# A minibinder against a DUF3574 domain-containing protein from Nevskia

Target sequence: MPAGFRLTCAVALSTVIALPAMARDTSRSTTAPAPSAAMHGDAKRPAQASHWQRAELYFGLGRTGGADAADYAQRWQAFLDEDVTPRFPDGFSVLDVQGQWKKRDTGTIERLNSKLVVILFHGTRQRRALDALRTAWKQRTGDESVLLSITPAQVSF

Starting binder sequence: SDYFYIYLWGEIPVDVPKIGYRTFLGTLYNANDNLLATSEAEVLIEKNDSGEMAADFEEDEDFIFEVPKSFIDDSKPIQILTVDIEIQ

The two are predicted to dock like this:
């Protein structure tokens, strides 16, 4: 069903004025939260800058040969197809890696097979999408954390 | 030729079942319902913090309406503008 959203704002020619929007909703939902969108105007075109960054995400898999290993492999492929690709359709790389650390409470050395996902990205939307990937993996697996590292990048295609 | 640039930012709910990028068409009108400009944006739709599917438009990446200055009555410091946003 086609749906439209209509927003009316008072817009200053040289400044930003944000007003509550009158939502046009053909579904007549009464429980939807009020939209929070606004417009502003500028007589000069602002500079558009894309600053590419390199994201590295480390996803722990279950221990090799454990009862959960096949389940993690199936969840991993589903995660890539259902969570990663829809958010980063232009592509990403996946590497097999091994993590190692010392547990603070026991002093023992832990080793875990992991996946490293490398994503070149830019902009605030894609930055938030990286955190959405971390949340989605935690929800699928119950894992406590997903390490994310971000560095500046220069990218040529 | 000189343009006045209108940006839109913020979140709107979107009734779609799956996460992914969708194309949105924005159509901008003045107070007399005259067409001023159109803009297209590809925006990720995903669940927001409330768990509802939404598009969160960014002002410097998504909709940029290029309105010829001749379409603007600059004797009025405040313009009343309306945008219709449709998912494609």
């Amino acid at each position: 069903m086609p749906a439209g959203f209509r927003l009316t704002c008072a817009v200053a020619l040289s400044t930003v004025i944000a007003l509550p929007a009158m939502a046009r909703d053909t579904s007549r939902s009464t429980t939807a939260p009020a939209p929070s969108a606004a417009m502003h105007g500028d007589a000069k075109r602002p500079a558009q800058a894309s600053h590419w960054q390199r994201a590295e995400l480390y996803f722990g898999l279950g221990r090799t040969g454990g009862a959960d290993a096949a389940d993690y492999a199936q969840r991993w492929q589903a995660f890539l197809d259902e969570d990663v690709t829809p958010r980063f359709p232009d592509g990403f790389s996946v590497l097999d890696v091994q993590g190692q650390w010392k547990k603070r409470d026991t002093g023992t050395i832990e080793r875990l097979n992991s996946k490293l996902v490398v994503i070149l990205f830019h902009g605030t939307r894609q930055r938030r999408a990286l955190d959405a990937l971390r949340t989605a993996w935690k929800q699928r697996t119950g894992d406590e954390s997903v390490l994310l590292s971000i560095t500046p990048a220069q990218v040529s295609f | 030729s000189d343009y006045f640039y209108i940006y839109l930012w913020g979140e709107i709910p979107v009734d779609v079942p799956k996460i992914g990028y969708r194309t949105f068409l924005g159509t901008l009108y003045n107070a007399n319902d005259n067409l001023l400009a159109t803009s297209e944006a590809e925006v990720l739709i995903e669940k927001n913090d409330s768990g509802e599917m939404a598009a969160d438009f960014e002002e410097d990446e998504d909709f940029i309406f290029e309105v010829p200055k001749s379409f603007i009555d600059d004797s009025k410091p405040i313009q009343i503008l309306t945008v219709d946003i449709e998912i494609q």

All structures and binding effects described here were predicted by computation, and none was measured in a laboratory.

## The binder's first strand and its surroundings

Trial 1 combined L8I, W9S, D56E and I78T. Benchmarked against the starting design, the variant ranked about equally for predicted binding and was not kept. Binder Ser9 traded the tryptophan's broad packing for a hydrogen bond to target His40, while binder Glu56 lay against target Arg128 without the former salt bridge. Binder Ile8 still met target Met39, and Thr78 retained target Ala10 but lost Ala12.

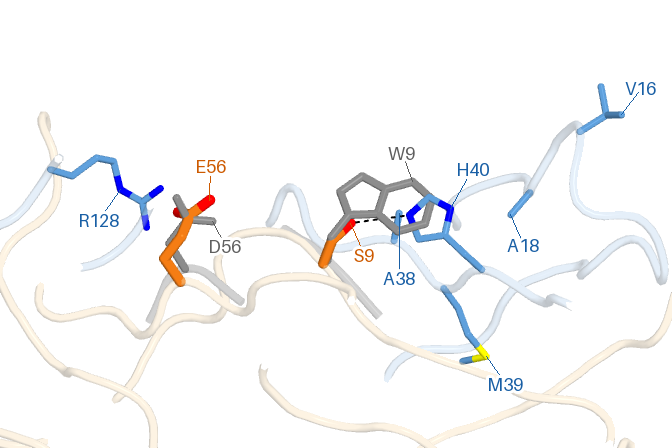
W9S and D56E near target Val16, His40 and Arg128, with old side chains in gray, new ones in orange and target residues in blue. Dashes in these pictures mark polar contacts in a single prediction; some don't hold up in repeat predictions, and the text doesn't count them.

Trial 2 made Y5H, with which the binder was predicted to hold the target much as before, so the parent sequence stood. Histidine preserved the backbone hydrogen bond to target Asp42 and the packing against Arg45. Losing contact with target Lys44, and a salt bridge to Arg128 elsewhere, apparently mattered little.

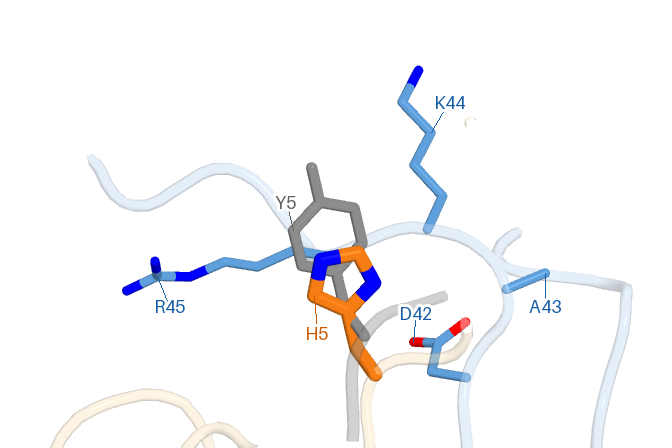
Y5H beside target Asp42, Lys44 and Arg45.

Trial 3 made W9S alone, which was expected to improve binding and entered the parent sequence. Serine gave up packing against target Val16, Ala38, Met39 and His40 but kept the backbone bond to Ala38, and binder Ile12 gained contact with target Ala37. A small side chain may have let the paired strands settle together. The other replacements in trial 1 evidently offset this benefit.

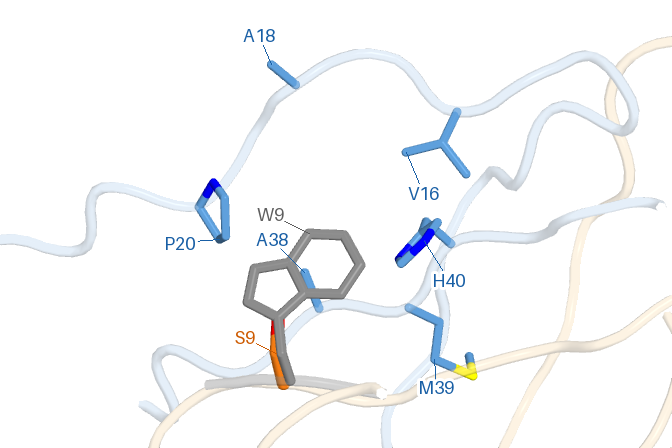
W9S among target Val16, Ala38, Met39 and His40.

Trial 4 introduced P13E, and the variant was modelled as a weaker binder than the parent sequence. Binder Pro13 had rested against target Phe5 and Pro33, whereas glutamate only grazed Phe5. Binder Leu8 also lost target Met39. A charged, flexible side chain probably suited this nonpolar patch less than the proline ring did.

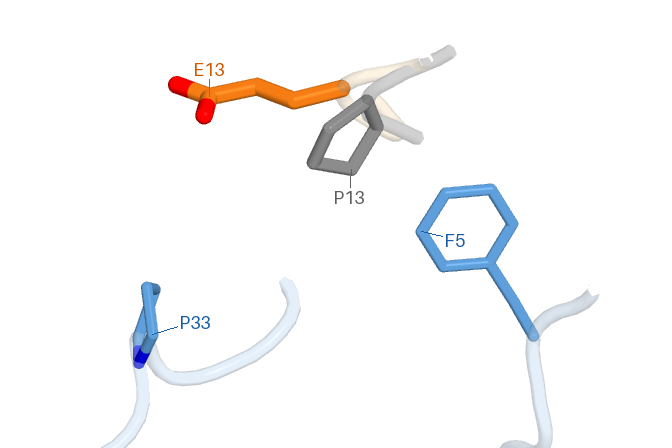
P13E beside target Phe5 and Pro33.

Trial 5 combined G10M, E11Y, Y21W and D84V, giving a far worse predicted binder of the target than the parent sequence. Binder Met10 added packing against target Phe5, Leu7 and Pro35, and Trp21 bonded to the backbone of target Arg87. However, binder Tyr11 lost the backbone pairing with target Ser36, and Val84 lost the salt bridge to target Arg6. The binder also shifted, its Tyr5 pairing with target His40 instead of Asp42. This slip in strand register may have outweighed the added packing.

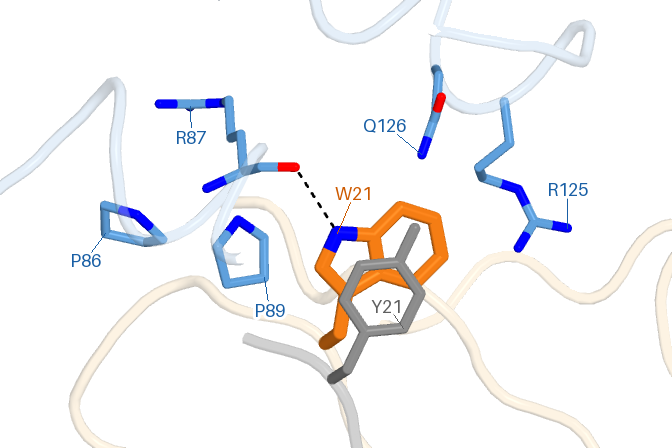
Y21W near target Arg87, Pro89 and Arg125.

## The strand edges and the target's helical patch

Trial 6 brought together I12P, E46K, E59A and I72V, and ranked below the parent sequence for predicted binding. Reversing the charge at binder position 46 removed the salt bridge to target Arg87, a plausible cost, though not one tested alone. Binder Pro12 added contact with target Ser36, Ala59 reached target Thr124, and Val72 stayed against target Leu13.

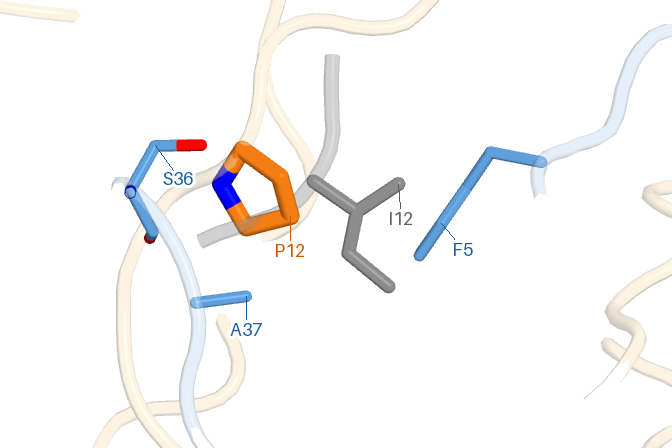
I12P beside target Phe5, Ser36 and Ala37.

Trial 7 made E86D, with which the binder seemed likely, by prediction, to bind just as before. Both acids merely brushed the target around Ala3, so shortening the side chain had little to disturb.

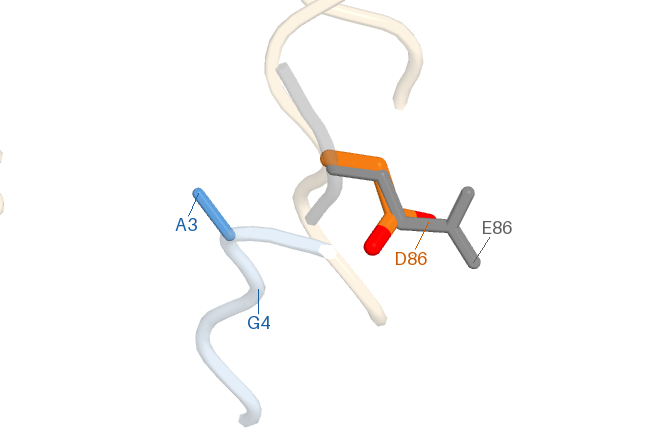
E86D near target Ala3 and Gly4.

Trial 8 combined Y5E, L8P, S50E and D56E, which together were expected to weaken binding. The binder moved, and its first strand lost backbone bonds to target His40 and Asp42 as well as packing against Met39. Proline lacks an amide hydrogen and fits poorly within strands, making binder Pro8 a reasonable suspect. Binder Glu5 also switched to target Thr26, and Glu56 exchanged the salt bridge with target Arg128 for a backbone hydrogen bond to Arg125. Binder position 50 made no lasting contact in either form.

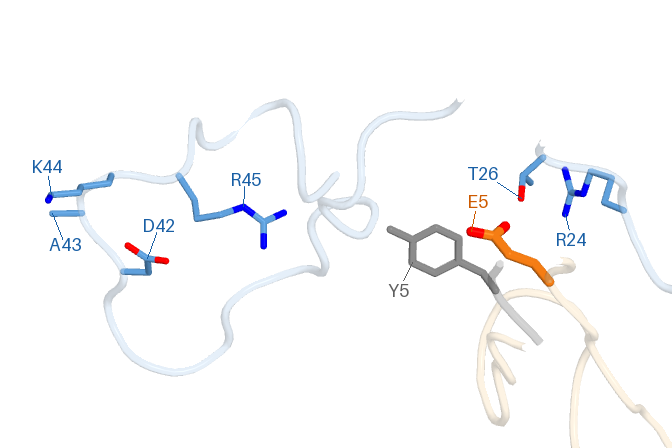
Y5E with target Thr26, Asp42, Lys44 and Arg45.

Trial 9 introduced I19E, and the variant was computed to be a far weaker binder than the parent sequence. Binder Ile19, in a loop, had nestled against Pro86 and Arg87 of a target helix. The variant could not be placed reliably on the target, so its contacts were unknown. The likely problem was putting a charge where nonpolar packing was needed, even with an arginine nearby.

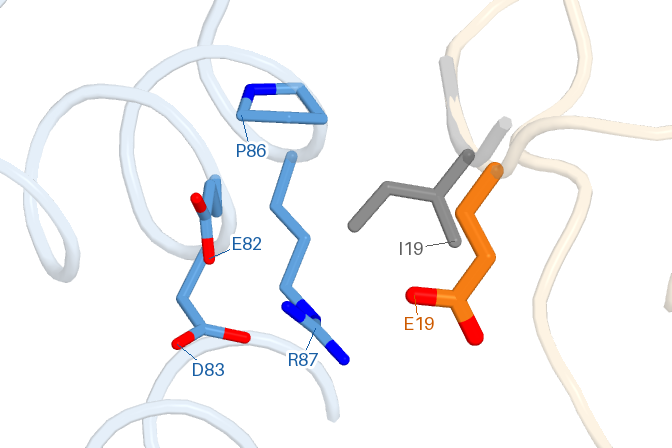
I19E near target Glu82, Asp83, Pro86 and Arg87.

Trial 10 combined Y5R, E46V, E58D and D60E, yielding a worse predicted binder of the target than the parent sequence. Binder Val46 and the shorter Asp58 lost the salt bridges to target Arg87 and Arg128, respectively. Binder Arg5 kept its pairing with target Asp42 and bonded to the backbone of Arg45, while binder Glu60 moved from target Pro46 to Gln48. As in trial 6, the decline accompanied removal of binder Glu46, suggesting that this acid was useful.

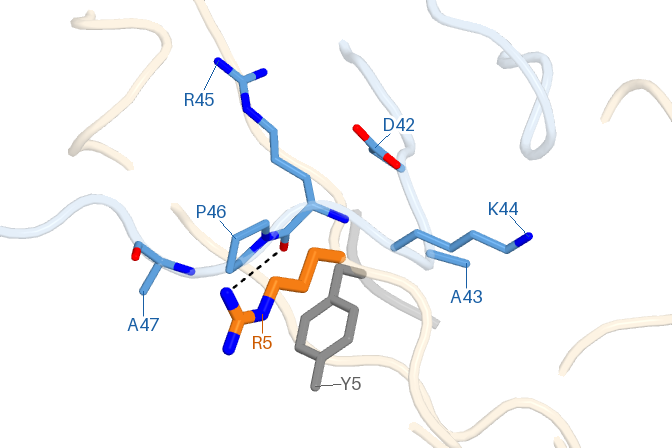
Y5R alongside target Asp42, Arg45 and Pro46.

## The rim around target Leu13

Trial 11 tested I72V alone, which ranked level with the parent sequence for predicted binding and was not kept. The smaller loop residue still reached target Leu13, although binder Leu8 lost target Met39. This pointed to the other replacements as the source of the decline in trial 6.

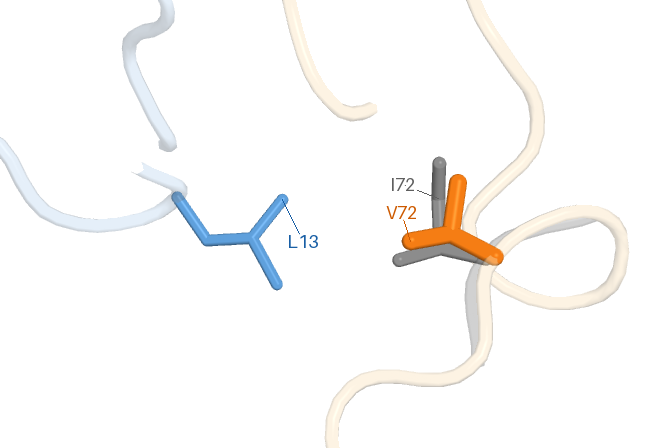
I72V beside target Leu13.

Trial 12 made F4T, with which the binder was expected to bind about as avidly as before, and the parent sequence stood. Binder Phe4 had covered target Leu13, Asp42 and Ala43, while threonine only skimmed the first two. The ring's packing seemingly contributed little.

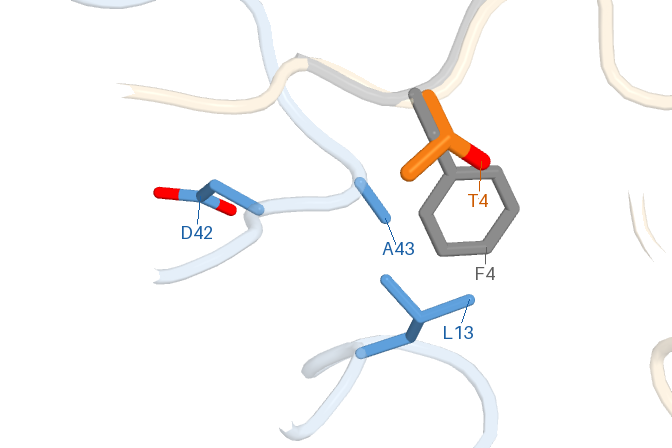
F4T near target Leu13, Asp42 and Ala43.

## The binder's acidic loop and paired strands

Trial 13 combined Y7T, E11M, D56E and E58F. The set was expected to improve binding, and all four joined the parent sequence. Binder Thr7 and Met11 preserved the backbone bonds to target His40 and Ser36. Binder Phe58 lay against target Thr124, Arg125 and Arg128, giving up its predecessor's salt bridge, while binder Glu56 maintained one to Arg128. Nearby, binder Asp60 gained a backbone bond to target Ala49. Aromatic rings pack well against arginine, which may have helped seat the loop, but no replacement was isolated.

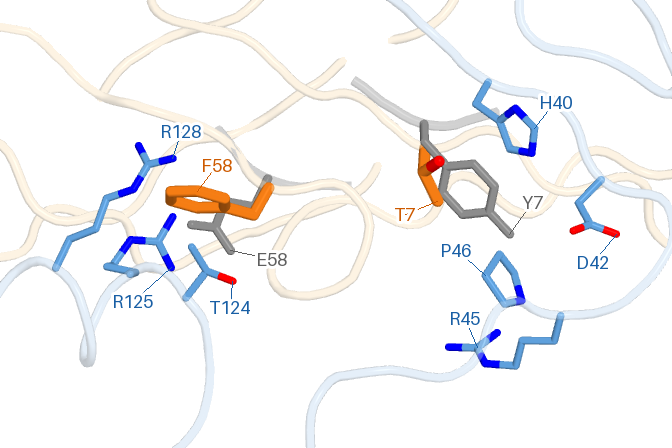
Y7T and E58F with target His40, Pro46, Thr124, Arg125 and Arg128.

Trial 14 introduced Y5R, I80T, L81I and T82D, and the variant was modelled as a far weaker binder than the parent sequence. On the binder's sixth strand, Thr80 lost packing against target Ala10 and Ile81 against target Val11, although Asp82 gained a salt bridge to target Arg6. The binder slid, with its Arg5 displacing its Thr7 as the backbone partner of target His40. The register change resembled that of trial 5 and may explain the large drop.

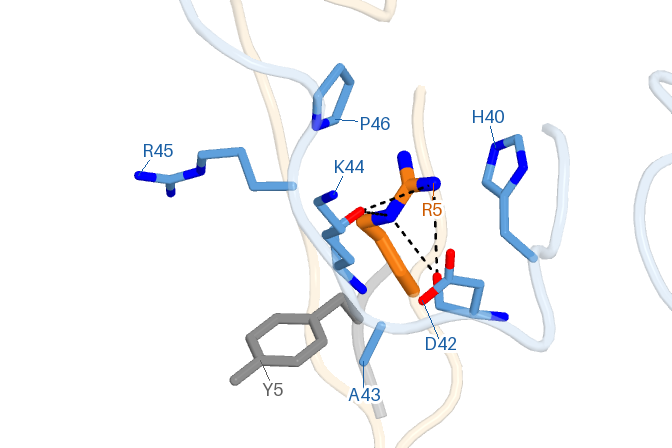
Y5R near target His40, Asp42, Ala43 and Lys44.

Trial 15 combined L8Y, S9Y, F58Y and I64F, producing a worse predicted binder of the target than the parent sequence. Binder Tyr8 and Tyr9 added packing around target Ala37, but Tyr58 lost target Arg128, and Phe64 exchanged target Arg45 and Gln48 for Pro46. Binder Val83 also lost target Leu7. Crowding by the larger rings was a possible cause, consistent with the earlier benefit of shrinking position 9.

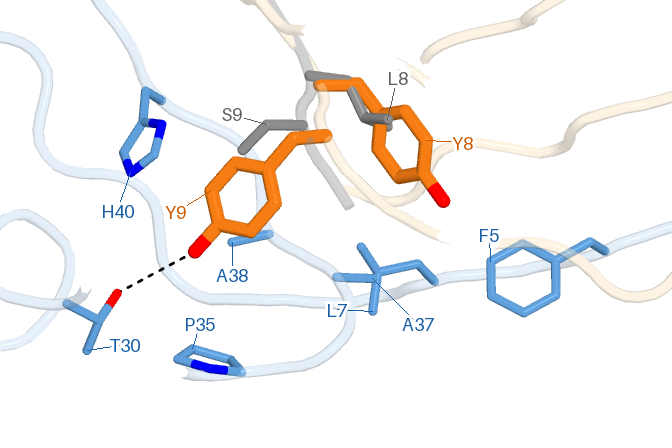
S9Y and L8Y among target Leu7, Ala37, Ala38 and His40.

## The whole interface

The best design came from trial 13 and carried Y7T, W9S, E11M, D56E and E58F. It ranked far above the starting design for predicted binding, with a confidently modelled interface.

Final binder sequence: SDYFYITLSGMIPVDVPKIGYRTFLGTLYNANDNLLATSEAEVLIEKNDSGEMAAEFFEDEDFIFEVPKSFIDDSKPIQILTVDIEIQ

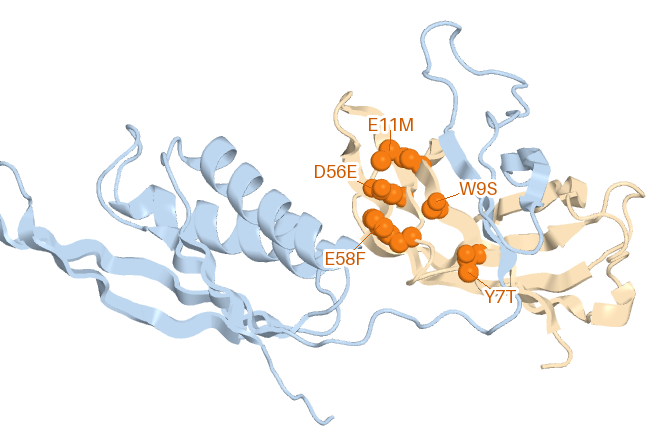
The final complex, with the target in pale blue, the binder in pale orange and side chains that differ from the start as orange spheres.

The predictions favored a binder that paired its first strand with target Ser36 to Asp42 and its sixth with target Phe5 to Val11. Nonpolar side chains supported these pairings: binder Ile6, Leu8 and Val83 against target Met39, binder Ile12, Pro13 and Ile85 against target Phe5, and binder Ile80 and Leu81 against target Ala10 and Val11. Binder position 9 did better with a small serine than with tryptophan, while positions 4, 5, 72 and 86 each tolerated a smaller residue.

At the target's helical patch, the predictions favored a hydrophobic residue at binder position 19. On the less direct evidence of combined replacements, they also favored acids at positions 46 and 56 facing target Arg87 and Arg128, and phenylalanine at 58. The clearest things to avoid were glutamate at binder positions 13 and 19, followed by combinations that put proline or extra bulk in the first strand or shifted its register, even when they added contacts.